The binder covers a patch of helices and loops on an AcrR family transcriptional regulator from Alphaproteobacteria, where hydrophobic side chains lie among lysines and exposed backbone groups.

Target sequence: MNGNFARRKEPEAVRRALLDCAAEITARHGFAALKIQAVAAAAGVTKGGLFHHFPNKQVLVEGMFADQLEKLDLMLDTIIAADPEPHGVFTRAYVAVVFDREQFGKNTVWAAMAASLAADPMLRELWANWYRTRCDRHRDTDGEPVLEVVRLAADGAWYAYLIDEPDASAEALRRNLMAMTRG

Starting minibinder, 71 residues: MDFDLEQKLRQVRSSLAWARVLLDEGVDDDEEYEFLYDAFMEAADYLEANGIDVSAERAEAREIFNAYFNR

Modelled complex:
């Protein structure tokens, strides 16, 4: 019977399942739909297993956000590794990901959590620490002030896209931002 | 056993923490409160059967769940 491995699964597998289910619920149905019963049922875990990893909703939300940042790291590093030009390489990767509507579109965890990022001190701290760490790592290639302006403009374009149905000028803006990374 | 008792202590406190947030936010979802109530009762009963006093936790549970279910 195939259930023997499920009985021996380690806490990491349970945590992974809970985070994946929480992200799927949030991306498909919005942050308000993120309910403990729905996550437990979708992940197929016990109450004890759930509470072991997520003693309250805040910890679950923070864990899901941190997991999204890890996925963002992977996407950025993949783009950076393929880019032959070191100057502005992190900034170009950042623009590429933020303008990618499959990764940052309206049906994503990022879109669902946009208001919470601004309102939640712990989510703000997670983002700020992540952003600072990336910028410090890339200081030699991306430390010029103009590149910071480009990253902030990409963020602003993303927020405008979330609230503005017409997106007609977005491609022109993306191209302009990319050109600014090349000097 | 320390492991089992620790897990049930965590379950008691976590079920109450989740439920208090729902109550403070005015969430109207019987299934969420019932899930949390059942989780609390299961763990509290286990702890008492093993000699752990959870009378303070039961008082908090009554406060939260009565506030919701009697509204």
């Amino acid at each position: 019977m195939n259930g023997n491995f499920a009985r021996r699964k380690e806490p990491e597998a349970v945590r992974r399942a809970l985070l994946d289910c929480a992200a799927e619920i949030t991306a498909r149905h919005g942050f308000a739909a993120l309910k403990i019963q729905a996550v437990a049922a979708a992940a197929g875990v016990t109450k004890g297993g759930l509470f072991h990893h997520f003693p309250n909703k805040q910890v679950l939300v923070e864990g899901m956000f941190a997991d999204q940042l890890e996925k963002l790291d992977l996407m950025l590093d993949t783009i950076i590794a393929a880019d032959p030009e070191p100057h502005g390489v992190f900034t170009r990767a950042y623009v590429a990901v933020v303008f990618d509507r499959e990764q940052f579109g309206k049906n994503t965890v990022w879109a669902a959590m946009a208001a919470s990022l601004a309102a939640d001190p712990m989510l703000r701290e997670l983002w700020a620490n992540w952003y600072r760490t990336r910028c410090d790592r890339h200081r030699d290639t991306d430390g010029e002030p103009v590149l910071e302006v480009v990253r902030l403009a990409a963020d602003g374009a993303w927020y405008a896209y979330l609230i503005d149905e017409p997106d007609a000028s977005a491609e022109a803006l993306r191209r302009n931002l990319m050109a600014m990374t090349r000097g | 056993m320390d492991f089992d008792l620790e897990q049930k202590l965590r379950q008691v406190r976590s079920s109450l923490a989740w439920a208090r947030v729902l109550l403070d936010e005015g969430v109207d979802d019987d299934e969420e409160y019932e899930f949390l109530y059942d989780a609390f009762m299961e763990a509290a009963d286990y702890l008492e059967a093993n000699g752990i006093d959870v009378s303070a936790e039961r008082a908090e549970a009554r406060e939260i769940f009565n506030a919701y279910f009697n509204r």

At the start, binder W18 in helix 1 and F35 and L36 in helix 2 together cover target I36 and F51. Each step mutates the template, meaning the best design so far, and mutations always refer to the binder. All structures are computed, and every outcome comes from comparing predicted interfaces, with nothing measured.

## Step 1: D29K and L36Q

Q: Is complex formation favoured or disfavoured by D29K with L36Q?

A: Strongly disfavoured in the prediction. Loop residue D29 forms a salt bridge with target K35, and L36 rests against target I36 and F51. The variant cannot be placed reliably. Charge repulsion and lost hydrophobic contact are both plausible causes.

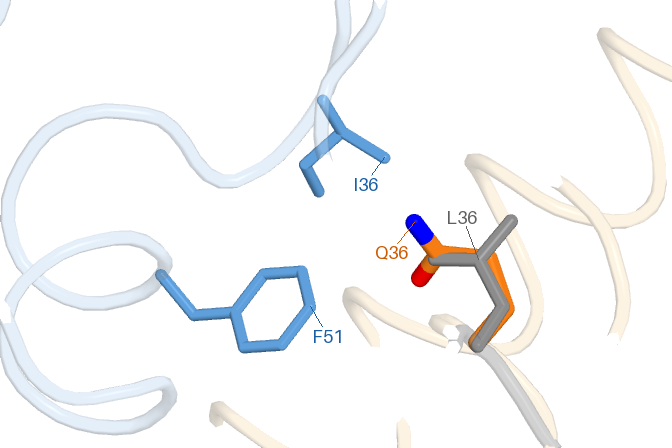
L36Q overlaid on the earlier pose by target I36 and F51, with the old side chain gray, the new one orange and target residues blue. In every panel, a dashed line is a polar contact in that particular model; the description keeps to bonds found in a majority of the models.

## Step 2: R10Y and E31A

Q: Does the R10Y, E31A variant bind better or worse than the template?

A: Neither; predicted binding is about the same, so the template stays. In helix 1, R10 lies against target H52, whereas tyrosine only grazes H52 and F51. In helix 2, alanine gives up E31's marginal contact with target Q37.

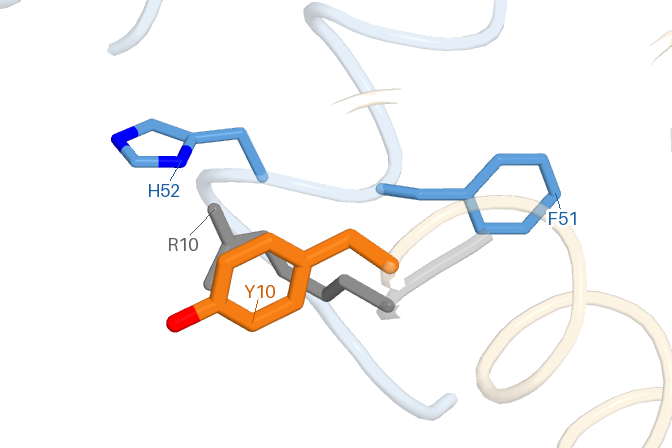
R10Y beside target F51 and H52.

## Step 3: F35N and A39L

Q: Any binding penalty from F35N with A39L?

A: Yes, a large predicted penalty. F35 covers target I36, Q37, A40 and K47, while A39, a turn along helix 2, meets target K47 and F51. No dependable binding position emerges for the variant. Losing the ring, crowding by leucine, or both could be responsible.

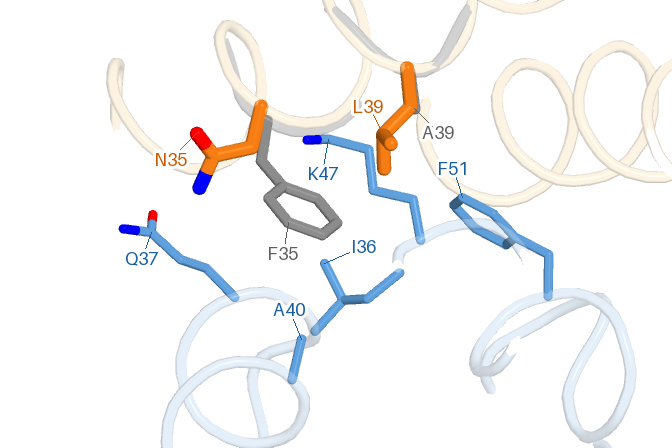
F35N and A39L overlaid on the earlier pose, with target I36, Q37, A40, K47 and F51.

## Step 4: R10D

Q: Any binding benefit from R10D?

A: Yes, a predicted benefit, and R10D enters the template. Aspartate keeps the contact with target H52 and adds a hydrogen bond to it. Binder Q7 now meets target G48, while binder Q11 touches target K47 and bonds to G48's backbone. A short hydrogen-bond acceptor may let helix 1 settle more snugly.

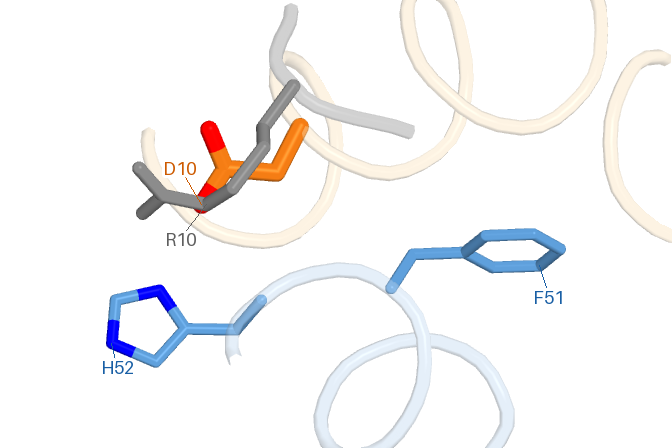
R10D beside target F51 and H52.

## Step 5: S14G and E31D

Q: Do S14G and E31D favour or disfavour complex formation?

A: They are predicted to favour it, and both carry forward. In helix 1, glycine only brushes target F51 and P55, where serine sits against them. Position 31 stays marginal to target Q37. Binder W18 reaches target L60 but loses its hydrogen bond to P55's backbone. Glycine may give W18 room to shift, though this step cannot separate the mutations.

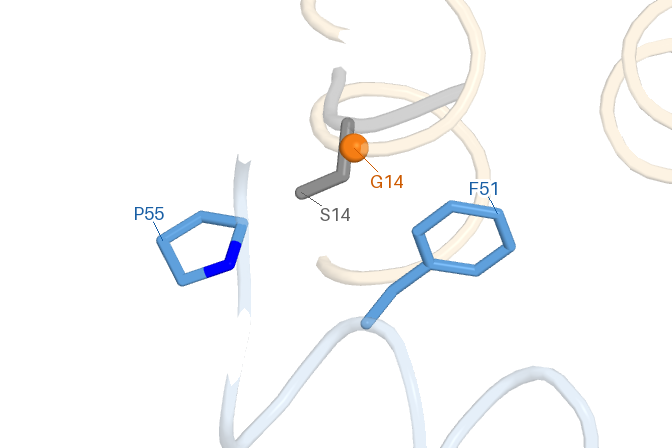
S14G beside target F51 and P55.

## Step 6: L5I and L22A

Q: Suppose I order the L5I, L22A variant. Should it bind better or worse?

A: Better, by prediction, and it becomes the template. Neither helix 1 position holds a lasting target contact before or after, so the effect is presumably indirect. Binder E25 gains a salt bridge to target K57, and binder E32 and F35 meet target I36 and L50, respectively. Binder E42 loses its bridge to target K47.

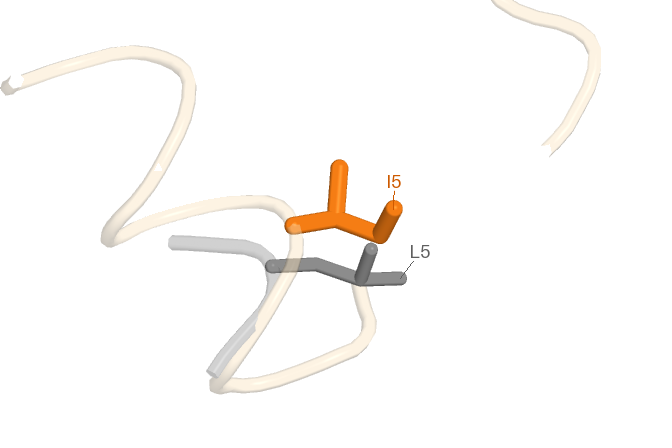
L5I, with no target residue near enough to draw.

## Step 7: W18V

Q: Does W18V carry a binding penalty?

A: Yes, a heavy one is predicted. Tryptophan spans target I36, F51, N56, K57 and L60 and hydrogen-bonds to the backbone of F54. Valine retains only I36 and N56, and binder E25's salt bridge also goes. A small branched side chain probably cannot replace the ring's reach or its hydrogen-bond donor.

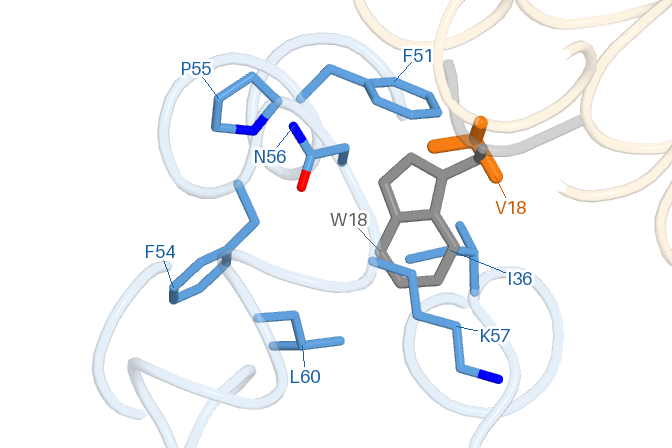
W18V among target I36, F51, F54, N56, K57 and L60.

## Step 8: V27Y and L36V

Q: Any benefit from V27Y with L36V?

A: None; the pair is a major predicted liability. Loop position 27 trades a faint contact with target K35 for one with K57. The shorter V36 keeps target F51 but loses I36, and binder W18 loses its hold on target F54 and K57. Thinner hydrophobic packing may be the cause, although the bulky tyrosine could contribute.

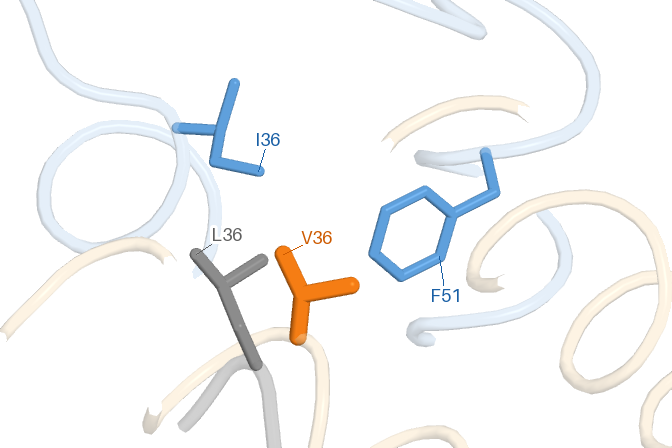
L36V beside target I36 and F51.

## Step 9: E32W

Q: Is complex formation favoured or disfavoured by E32W?

A: Strongly disfavoured, as modelled. In helix 2, E32 touches target K35 and I36 and hydrogen-bonds to the backbone of I36 and Q37. Tryptophan touches these residues without the bonds, and binder F35 loses target I36 and A40. The exposed backbone seems to need an acceptor, which tryptophan's side chain lacks.

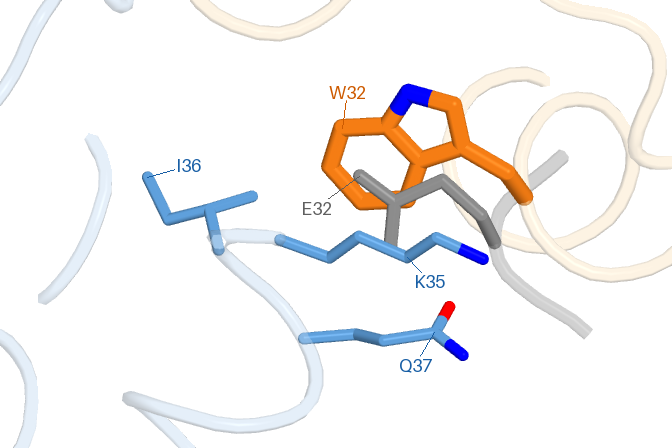
E32W beside target K35, I36 and Q37.

## Step 10: E42Y

Q: Would the E42Y variant bind better or worse than the template?

A: Much worse, by prediction. E42 in helix 2 only skims target K47 in this template. Tyrosine makes no consistent contact, while binder A39 gains target F51. Losing a negative charge near the lysine may matter, but the contacts do not explain so large a drop.

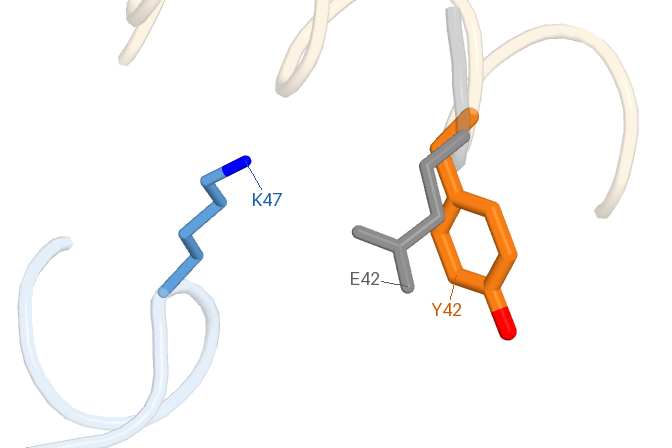
E42Y near target K47.

## Step 11: S15K

Q: Any binding penalty from S15K?

A: Yes, a severe computed penalty. The small S15 in helix 1 sits against target F51, and with lysine the binder's placement becomes uncertain. A long, positive side chain probably fits poorly beside this hydrophobic ring and the nearby target K47.

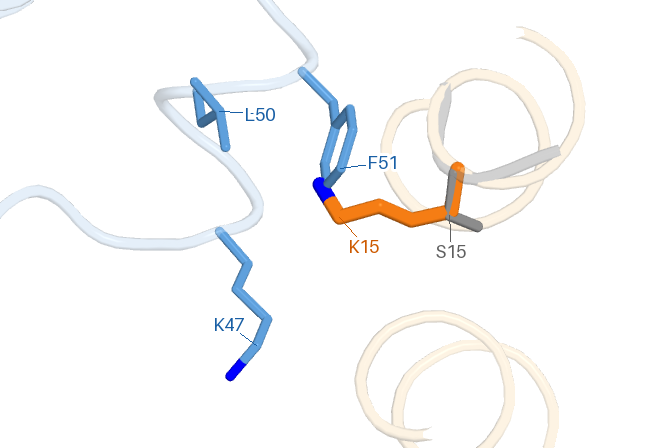
S15K overlaid on the earlier pose, with target K47, L50 and F51.

## Step 12: A39V

Q: Does binding gain anything from A39V?

A: Yes, a gain is predicted, and A39V joins the template. Alanine here contacts only target K47, while valine also reaches F51. Binder F35 gains F51 too, and binder Q7 bonds to the backbone of target G48, although binder Q11 and S15 lose some packing. The modest extra bulk seems to fill space beside the target's ring.

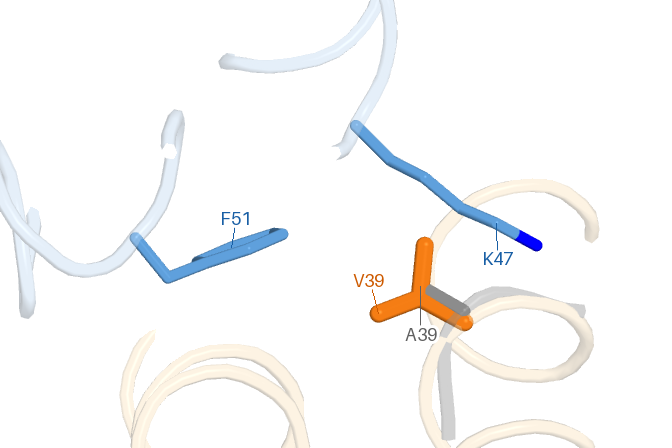
A39V beside target K47 and F51.

## Step 13: E32D

Q: Does E32D favour or disfavour the complex?

A: It is predicted to disfavour it strongly. Aspartate keeps the charge and the contact with target K35, but loses the backbone hydrogen bonds to I36 and Q37. Binder Q7 and Q11 also lose their bonds to target G48. Together with E32W, this suggests the position needs both an acceptor and glutamate's length.

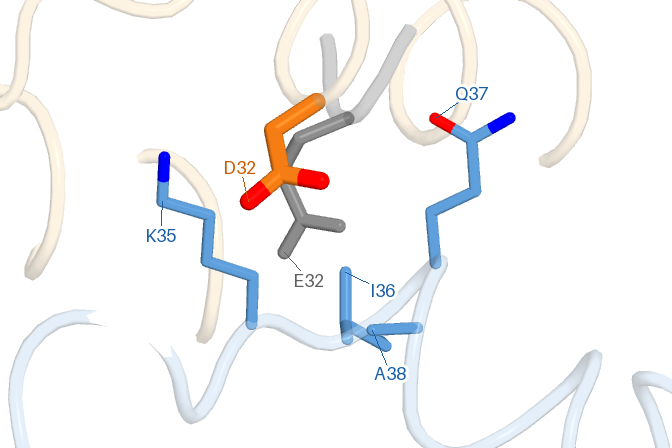
E32D beside target K35, I36, Q37 and A38.

## Step 14: V21E

Q: I'm considering the V21E variant. Does it bind better or worse?

A: Worse; predicted binding drops sharply. V21 in helix 1 leans on target K57. Glutamate keeps that contact, adds target N56 and bonds to K57's backbone. However, binder Q7 and Q11 lose their bonds to target G48, and binder D29 loses packing against target K35. The local gains may pull the wider interface out of position.

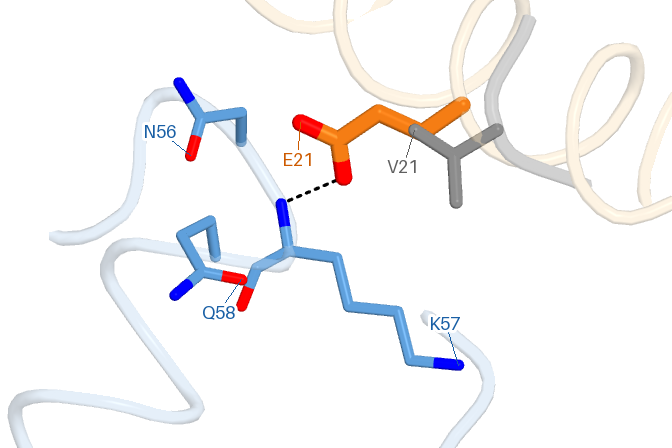
V21E beside target N56, K57 and Q58.

## Step 15: G14S

Q: Is there a binding penalty for G14S?

A: Yes, a large one is expected. Restoring serine restores closer contact with target F51 and P55, but binder Q7 loses both its packing and its hydrogen bond at target G48. This isolates position 14 in the current template, and suggests that even a small side chain props helix 1 away.

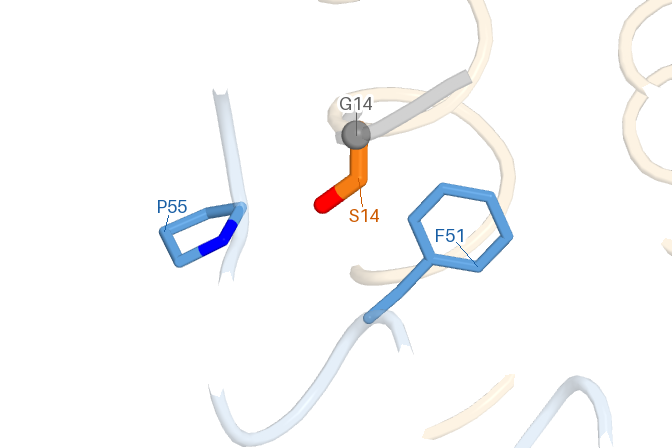
G14S beside target F51 and P55.

## Step 16: E6D and F35L

Q: Any binding benefit from E6D with F35L?

A: None; they are a serious liability in the prediction. E6 in helix 1 has no stable target contact, whereas F35 lies across target I36, Q37, L50 and F51. The variant yields no trustworthy arrangement. Loss of the broad aromatic face is the likelier cause, though it is not tested alone.

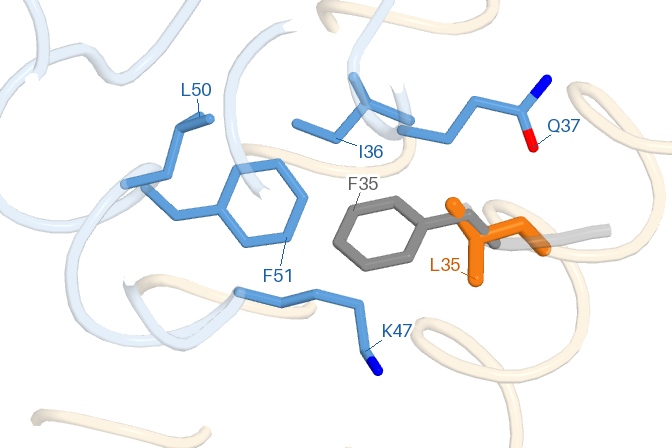
F35L among target I36, Q37, K47, L50 and F51.

## Step 17: E6Y and E25N

Q: Is complex formation favoured or disfavoured by E6Y with E25N?

A: Heavily disfavoured, as computed. Position 6 stays off the interface, while neutral N25 in helix 1 gives up the salt bridge to target K57. The binder's hydrogen bonds to target G48 also disappear. The missing charge pair is a plausible cause, but E6Y may share the blame.

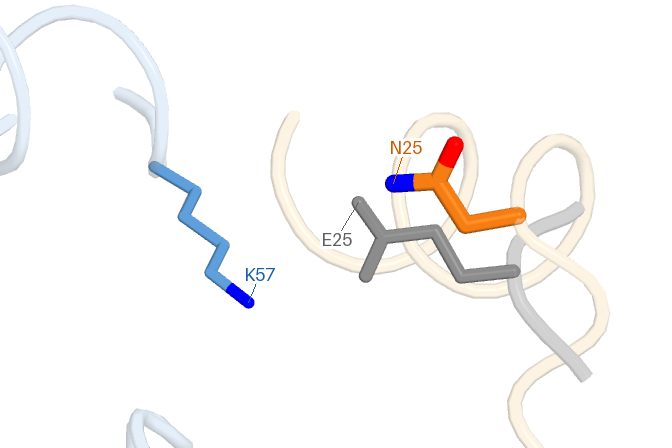
E25N near target K57.

## The resulting design

The best design is the template from step 12, carrying L5I, R10D, S14G, L22A, E31D and A39V. It is predicted to bind far better than the start, and its interface is modelled with confidence.

Final sequence: MDFDIEQKLDQVRGSLAWARVALDEGVDDDDEYEFLYDVFMEAADYLEANGIDVSAERAEAREIFNAYFNR

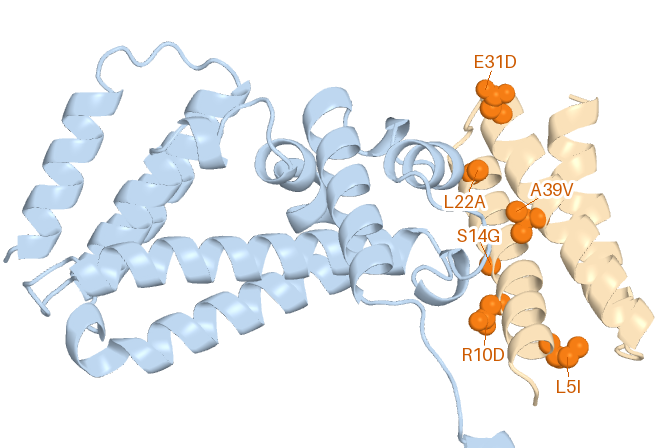
The final complex, with the target pale blue, the binder pale orange and side chains that differ from the start as orange spheres.

## What this target wants

The predictions favour a hydrophobic centre over target I36 and F51, built from binder W18, F35, L36 and V39. Single mutations support tryptophan at 18 and valine at 39, while the case for F35 and L36 rests on paired changes. Beside target F51 they favour small binder residues: glycine at 14, and serine over lysine at 15.

Around that centre, they favour well-placed polar groups. Binder E32 reaches the backbone of target I36 and Q37, binder D10 bonds to target H52, and binder Q7 and Q11 bond to the backbone around target G48. The binder's acidic E25, D29 and E42 pair with target K57, K35 and K47, respectively.

The predictions argue against shrinking the central side chains, shortening E32 or making it aromatic, and removing the acids that face the lysines. They also warn against adding local contact at the expense of the wider fit, as glutamate at binder position 21 and serine at 14 appear to do.